# Substitutions in a nanobody directed at a VbhA domain protein

The starting design is a 121-residue nanobody modelled against the antitoxin VbhA domain-containing protein of the Rhizobium/Agrobacterium group.

Target sequence: MSTDPETRRSIAQRALDRSITRGIPLKDDEAFMALLEQWIAGEIPMRVMRERYFSAVAQRIRDIADR

Starting design: QVQLVESGGGMVQPGGSLRLSCAASGFTSDYLADSWVRRAPGKGPEWVSTIMRTGDFTSYADSVKGRFTISRDNAKNTLYLQMNSLKPEDTALYYCARVTYTESGRFRIHWGQGTQVTVSS

Predicted starting complex, target first:
């Protein structure tokens, strides 16, 4: 009830707006946005969304570092 | 101007420990993550570990899991690498790196100059 999709979308939009202000344009990060939509839809909890995204970030850093 | 300065390297015998530090200054925007990357003699760079800015997510290369611990002190804006059970193959120049986004959403990596770790008997 307190975490319905409409409420989650509002929370997500505010977080995306803050990220732009902070110089972290998450709205342009396709991997992040795909996971965010899963959280909004209630398919995964926030913990899982964060873990999957951070693992993907670590892999991207690893790939860049190996070049 | 941004700056990352590593310290704490040195010579140590196998099985020994070292703690590396990386002091960050001059960054005016938020960052995404801090990392350690090493370059062994005659080899290309090898990613070692990453910690997210929030401090509650870490990741390690398989070769160092269980022996190395990455951490941050946000008050000091300093990144650490605690290295235990050191082996000769850990000998390398260790760089800290800070990851930011560009305006187009791509990663930008800022590098320090490195600190030498030598593990030999």

Residues are numbered sequentially along each chain, not by an antibody convention. The nanobody lies along the target helix spanning Arg50 to Asp66, with CDR2 at Phe54, CDR3 over Val57 to Ile64, and the framework against Arg62 and Ala65. CDR1 and CDR3 also reach a second target patch, from Arg22 to Asp29. All structures and outcomes described here are computed predictions, unverified by measurement. Each mutant is made from, and compared with, the best design so far, called the working design.

## Phe107 to Leu

Binder Phe107, in CDR3, rests against target Val57 and Arg60. For its substitution by Leu, the prediction is no real difference, and Phe stays. Leucine keeps the Arg60 contact but not Val57, and binder Asp30 loses its packing against target Arg22. The aromatic ring appears dispensable.

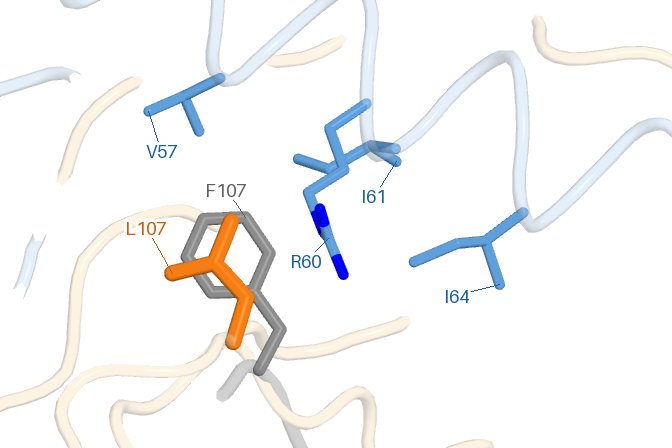
Phe107 to Leu, with the old side chain in gray, the new in orange, and target Val57, Arg60, Ile61 and Ile64 in blue. Each close-up shows one of several predicted models, with close polar atoms joined by dashes; a bond that most other predictions lack is treated as absent in the text.

## Ser35 to Leu, Phe57 to Arg and Tyr101 to Asp

Binder Ser35 grazes target Ile61, and Phe57 meets Phe54. Binder Tyr101 covers target Ile24 and Pro25 and hydrogen-bonds to Asp29 and Tyr53. With Leu, Arg and Asp in their respective places, the mutant is classed as strongly affinity-reducing in the model. It cannot be placed reliably. Putting charges on two hydrophobic patches is a plausible cause, though no substitution is isolated.

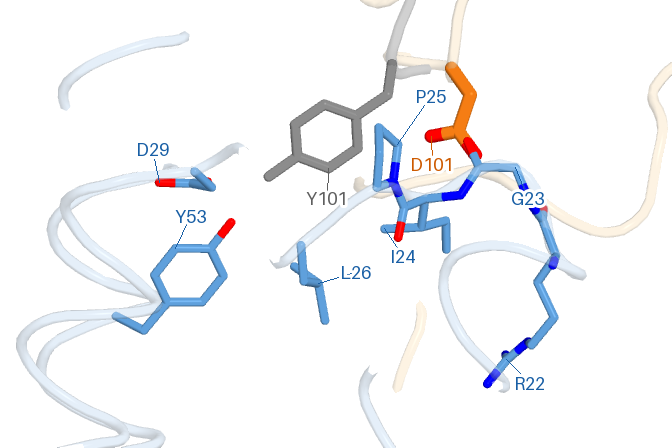
Tyr101 to Asp, laid onto the earlier design's pose, beside target Arg22 to Leu26, Asp29 and Tyr53.

## Leu32 to His, Ser35 to Phe and Thr50 to Met

Binder Leu32 contacts target Val57, while Ser35 and Thr50 just reach target Ile61. The mutant bearing His32, Phe35 and Met50 is expected to bind far less avidly than the working design. No dependable pose emerges. Larger side chains may crowd Ile61, and polar histidine may suit Val57 poorly.

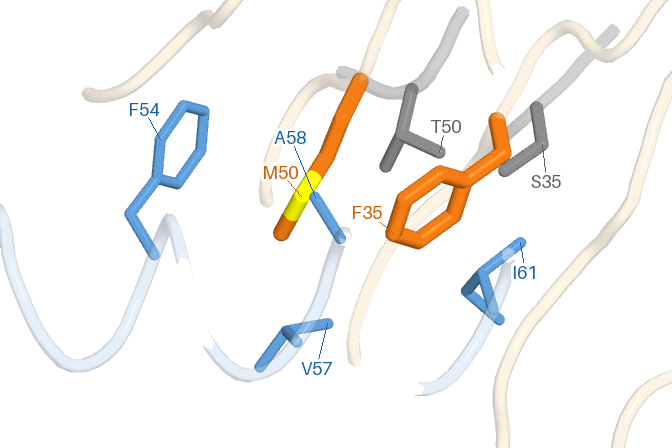
Ser35 to Phe and Thr50 to Met, with target Phe54, Val57, Ala58 and Ile61.

## Asp56 to Glu, Glu103 to Asp and Phe107 to Ile

Binder Asp56 forms a salt bridge with target Arg50, Glu103 brushes target Pro25 and Asp28, and Phe107 meets target Val57 and Arg60. When they become Glu, Asp and Ile, predicted affinity falls. The pose is uncertain, so contacts cannot explain the cost of these charge-preserving changes.

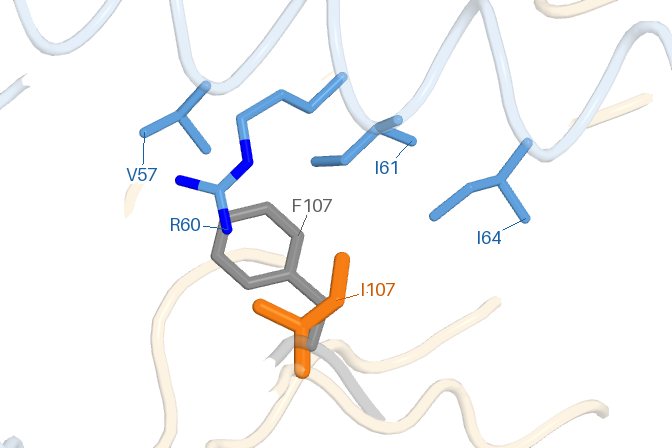
Phe107 to Ile, with target Val57, Arg60, Ile61 and Ile64.

## Thr54 to Asp, Tyr101 to Leu and Ser104 to Gly

Binder Thr54 and Ser104 lightly touch target Arg50 and Asp28, respectively, while Tyr101 engages target Ile24, Pro25, Asp29 and Tyr53. Introducing Asp54, Leu101 and Gly104 leaves the modelled hold tighter, and this mutant becomes the working design.

Asp54 forms a salt bridge with target Arg22, and Leu101 lies against target Ile24, Pro25 and Leu26. Binder Gly104 and Gly105 make backbone hydrogen bonds to target Asp28 and Arg60, while Asp56 loses its bridge to target Arg50. Hydrophobic fit, charge pairing and a more pliable CDR3 may all contribute.

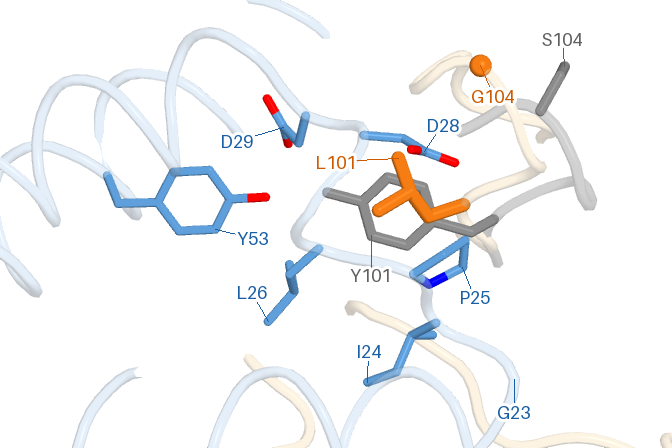
Tyr101 to Leu and Ser104 to Gly, with target Gly23 to Leu26, Asp28, Asp29 and Tyr53.

## Leu32 to Tyr

Binder Leu32, in CDR1, now sits loosely among target Ile24, Leu26, Tyr53 and Val57. Substituting Tyr greatly reduces predicted affinity, and the model finds no convincing placement. The space between the two target patches probably cannot accommodate a large ring with a polar tip.

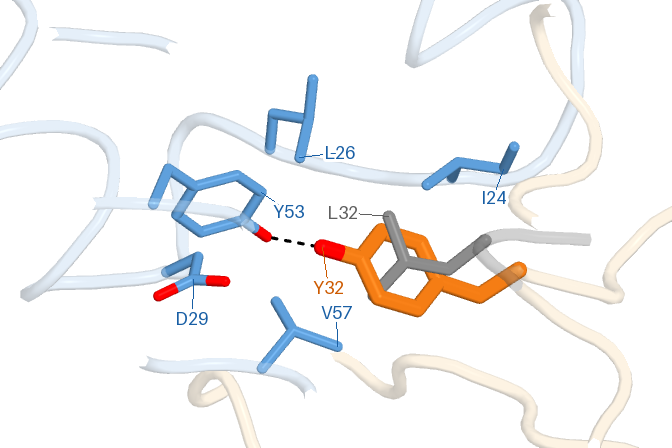
Leu32 to Tyr, with target Ile24, Leu26, Asp29, Tyr53 and Val57.

## Asp30 to Tyr and Gly105 to Arg

Binder Asp30 engages target Arg22 through packing, a salt bridge and a hydrogen bond between backbones. Binder Gly105 has its backbone bond to target Arg60. For Tyr30 with Arg105, the computed verdict is far worse, with no trustworthy pose. Tyrosine may be too bulky, or arginine may restrict the loop and repel Arg60.

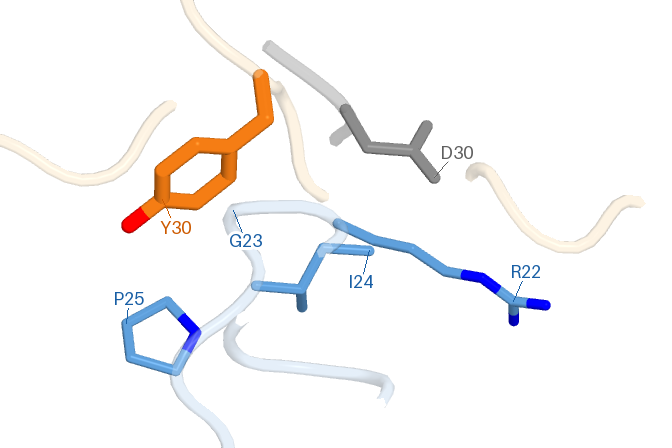
Asp30 to Tyr, with target Arg22, Gly23, Ile24 and Pro25.

## Phe57 to Leu

Binder Phe57, in CDR2, leans on target Phe54. The Leu mutant is classed as affinity-enhancing in the prediction and is carried forward. Leucine reaches target Arg50 and Glu51 as well as Phe54, and binder Ser29 gains contact with target Gly23. The smaller side chain seems to settle more closely along the helix.

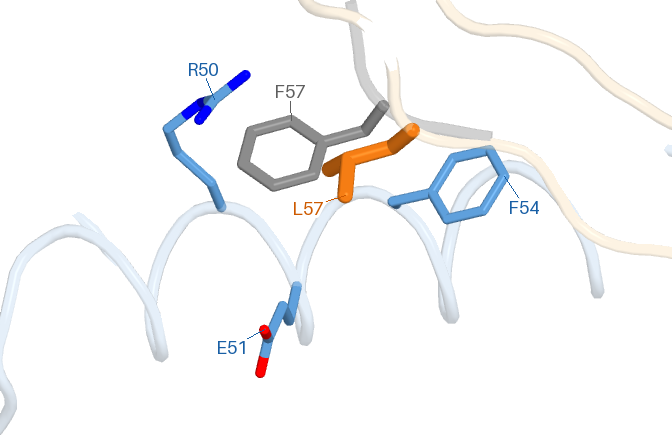
Phe57 to Leu, with target Arg50, Glu51 and Phe54.

## Glu103 to Arg

Binder Glu103, in CDR3, skims target Pro25 and Asp28. The Arg mutant is expected to bind much as the working design does, and is not kept. Arginine remains equally peripheral, although binder Phe107 gains contact with target Ile64. Charge apparently matters little here.

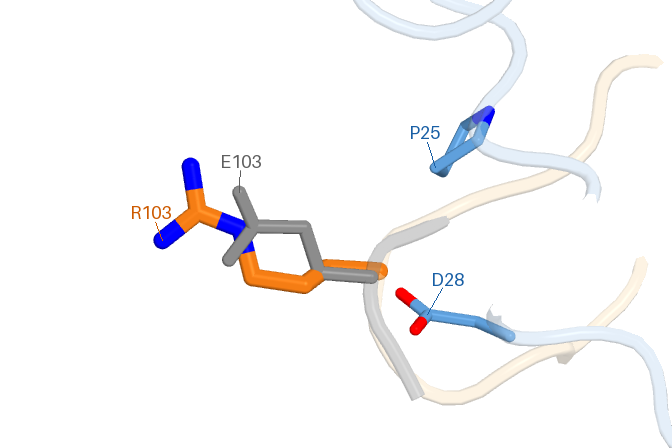
Glu103 to Arg, with target Pro25 and Asp28.

## Asp30 to Gly, Tyr31 to Gly and Phe107 to Leu

Binder Asp30 bonds to target Arg22 and touches Ile24, which binder Tyr31 only grazes; Phe107 meets target Val57 and Arg60. With glycines at 30 and 31 and Leu at 107, predicted affinity holds steady, and the working design stands. Gly30 scarcely reaches Arg22, Gly31 stays marginal, and Leu107 keeps Arg60. The Asp30 salt bridge therefore seems inessential.

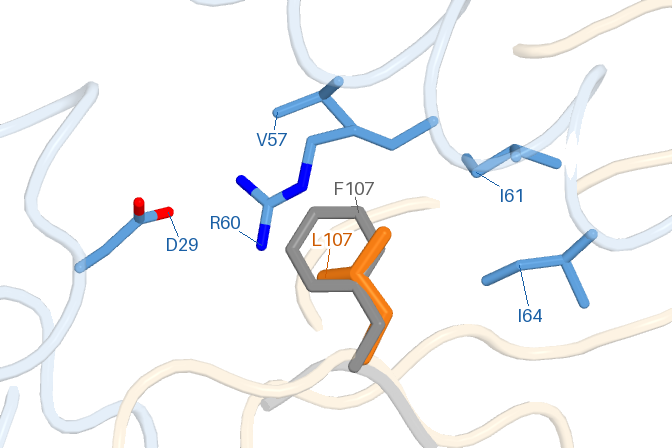
Phe107 to Leu, with target Asp29, Val57, Arg60, Ile61 and Ile64.

## Phe107 to Leu and Ile109 to Leu

Binder Phe107 lies over target Val57 and Arg60, and Ile109 over target Ile64. Changing both to Leu tightens the predicted hold, and both enter the working design. Leu107 contacts Arg60 and Leu109 contacts Ile64, while binder Ser29 leaves target Gly23.

Because Leu107 makes little difference in earlier backgrounds, the gain probably comes from Leu109 or from the pairing. Leucine branches farther from the backbone than isoleucine and may fit better, but the contacts do not show why.

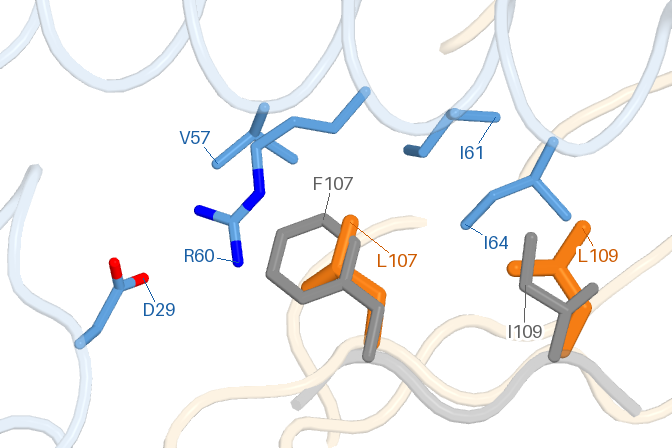
Phe107 to Leu and Ile109 to Leu, with target Asp29, Val57, Arg60, Ile61 and Ile64.

## Asp30 to Gly, Tyr31 to Glu and Glu103 to Arg

Binder Asp30 contacts target Arg22 and Ile24; Tyr31 brushes target Ile24, and Glu103 target Pro25 and Asp28. Substituting Gly, Glu and Arg is about neutral for predicted affinity, and none is retained. The Gly30 backbone bonds to that of target Gly23 instead of Arg22, perhaps compensating for lost packing. The other two positions remain peripheral.

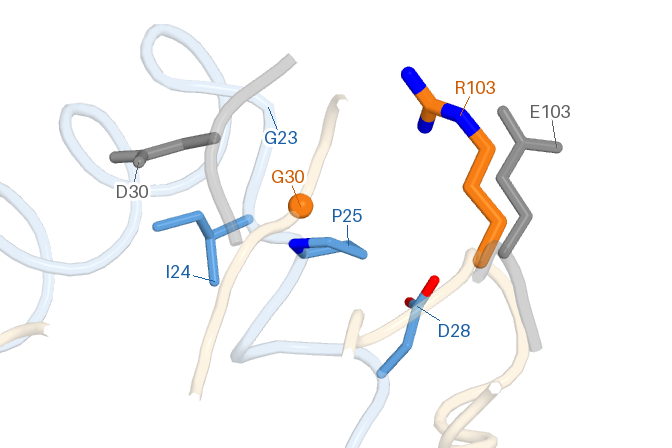
Asp30 to Gly and Glu103 to Arg, with the old binder laid onto the new pose, beside target Gly23 to Pro25 and Asp28.

## Leu57 to Phe and Leu101 to Asp

Binder Leu57 touches target Glu51 and Phe54, and Leu101 covers target Ile24, Pro25, Leu26 and Asp29. For Phe57 with Asp101, the prediction is far worse. Phe57 keeps only Phe54, Asp101 faces the like charge of Asp29, and binder Gly104 loses its bond to target Asp28. Binder Arg53 also nears target Arg22. Repulsion and lost hydrophobic contact likely add to the cost of undoing Leu57.

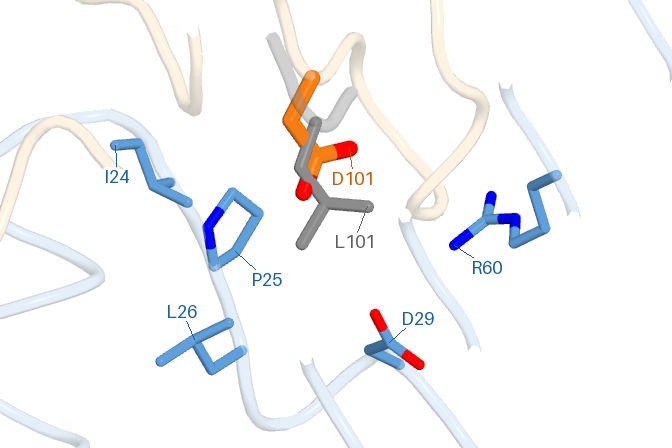
Leu101 to Asp, with target Ile24, Pro25, Leu26, Asp29 and Arg60.

## Asp30 to Leu, Ser59 to Met and Leu109 to Ile

Binder Asp30 meets target Arg22 and Ile24, Ser59 meets target Phe54, and Leu109 meets target Ile64. The mutant with Leu30, Met59 and Ile109 is computed to be strongly affinity-reducing. Those contacts persist, and methionine adds target Ser55 and Ala58, but binder Trp47 loses a backbone hydrogen bond to target Asp66. The contacts explain so large a loss poorly.

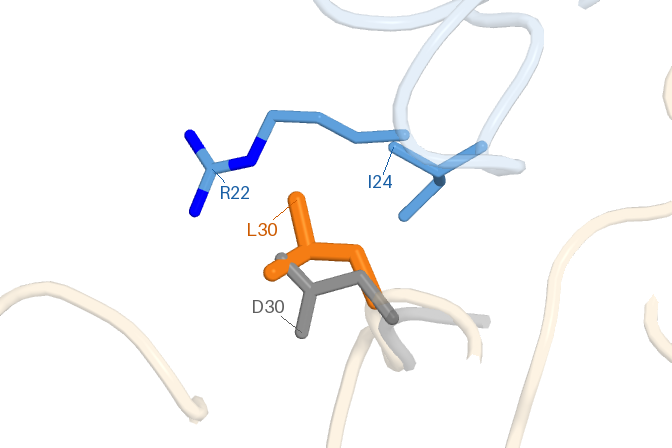
Asp30 to Leu, with target Arg22 and Ile24.

## Leu57 to Thr and Leu107 to Met

Binder Leu57 rests on target Glu51 and Phe54, and Leu107 on target Arg60. The mutant with Thr57 and Met107 is expected to bind far less avidly. Methionine adds target Val57 and Ile64, but threonine loses Glu51. Amid other rearrangements, binder Thr50, Met52 and Leu101 lose target Phe54, Tyr53 and Asp29, respectively. Poorer seating of CDR2 is plausible, and either substitution could cause it.

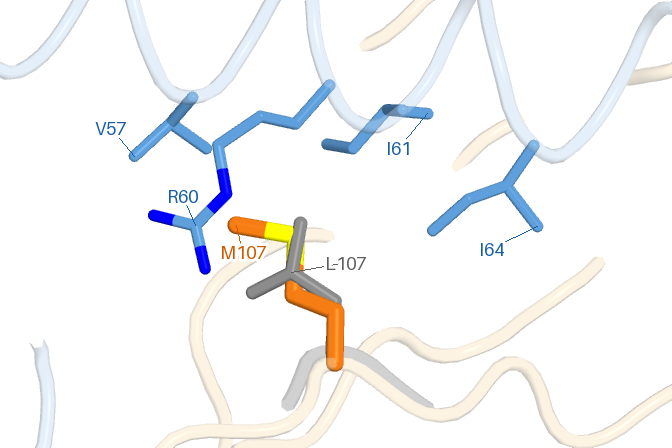
Leu107 to Met, with target Val57, Arg60, Ile61 and Ile64.

## Ala33 to Trp

Binder Ala33, in CDR1, only just reaches target Ile61. When it becomes Trp, predicted affinity falls sharply. Tryptophan presses against target Val57 and Ile61, and the binder shifts: its Leu32 moves from Val57 to target Pro25, Leu26 and Asp29, and its Asp30 loses packing against target Arg22 and Ile24. The ring probably acts as a wedge.

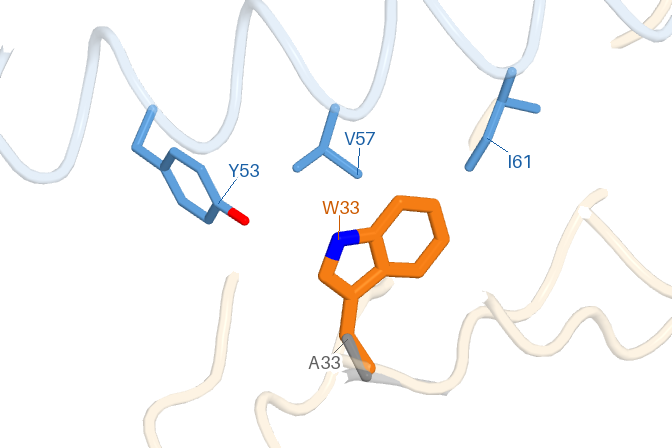
Ala33 to Trp, with the old binder laid onto the new pose, beside target Tyr53, Val57 and Ile61.

## Met52 to Val and Leu109 to Ile

Binder Met52 spans target Tyr53 and Phe54, and Leu109 touches target Ile64. Val52 with Ile109 leaves the modelled hold much looser. Valine misses Tyr53, while isoleucine adds target Ile61. Binder Trp47 gains target Ala58 but loses its bond to Asp66, and binder Leu32 and Val37 lose target Val57 and Ala65. Either β-branched residue may alter how the helix is seated.

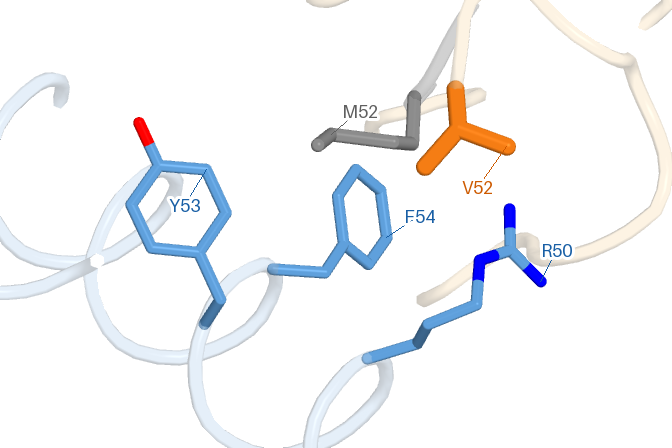
Met52 to Val, with target Arg50, Tyr53 and Phe54.

## Asp30 to Gly and Glu103 to Arg

Binder Asp30 lies against target Arg22 and Ile24, and Glu103 skirts target Pro25 and Asp28. Substituting Gly and Arg is essentially neutral for predicted affinity, so the working design stands. Binder Gly30 and Ser29 hydrogen-bond to the backbone of target Gly23. Target Arg22 gains a salt bridge with binder Asp54 but nears binder Arg53, so gains and losses may cancel.

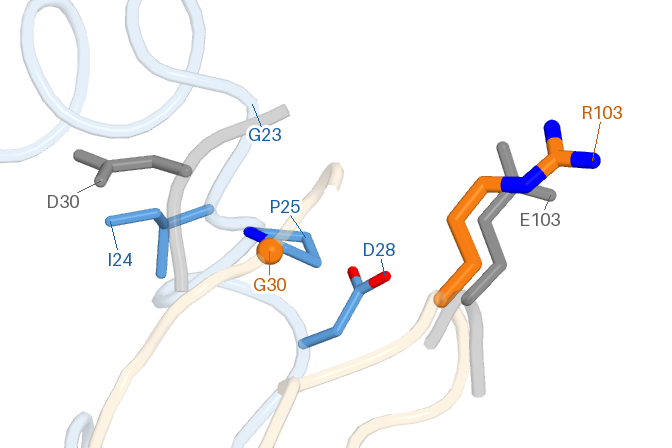
Asp30 to Gly and Glu103 to Arg, with the old binder laid onto the new pose, near target Gly23 to Pro25 and Asp28.

## The final design and what the target favors

The best design overall carries Thr54 to Asp, Phe57 to Leu, Tyr101 to Leu, Ser104 to Gly, Phe107 to Leu and Ile109 to Leu. It is predicted to bind far better than the start, with a confidently modelled interface.

Final design: QVQLVESGGGMVQPGGSLRLSCAASGFTSDYLADSWVRRAPGKGPEWVSTIMRDGDLTSYADSVKGRFTISRDNAKNTLYLQMNSLKPEDTALYYCARVTLTEGGRLRLHWGQGTQVTVSS

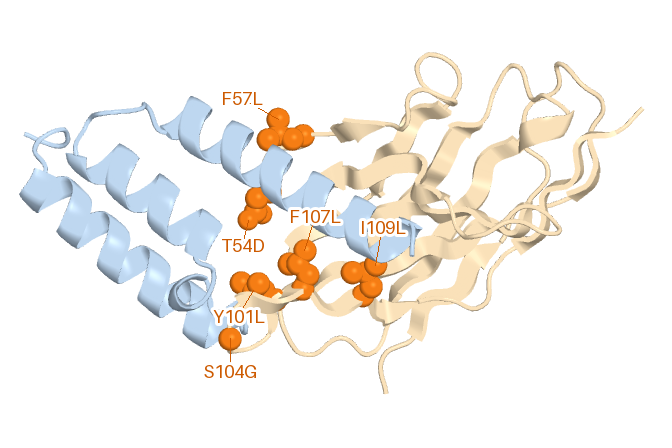
The final complex, with the target in pale blue, the binder in pale orange, and side chains that differ from the start as orange spheres.

The predictions favor medium-sized hydrophobic side chains along the target helix: binder Met52 and Leu57 around target Phe54, Leu32 on Val57, Val99 on Ile61 and Leu109 on Ile64. Binder position 107 accepts Leu or Phe against target Arg60, and framework Val37, Pro45 and Trp47 support the helix's far end. At the target's Ile24 to Leu26 patch, they favor binder Leu101, in company with Asp54 and Gly104, with backbone hydrogen bonds from Gly104 and Gly105 to target Asp28 and Arg60.

Binder positions 31 and 103 appear permissive, and 30 tolerates glycine. The predictions disfavor large aromatics at 32 and 33 and, on the less direct evidence of combined substitutions, aspartate at 101, bulk at 35, polar residues at 57 and a return to isoleucine at 109. Overall, they favor side chains that preserve the seating of the whole interface over those that add local contacts at its expense.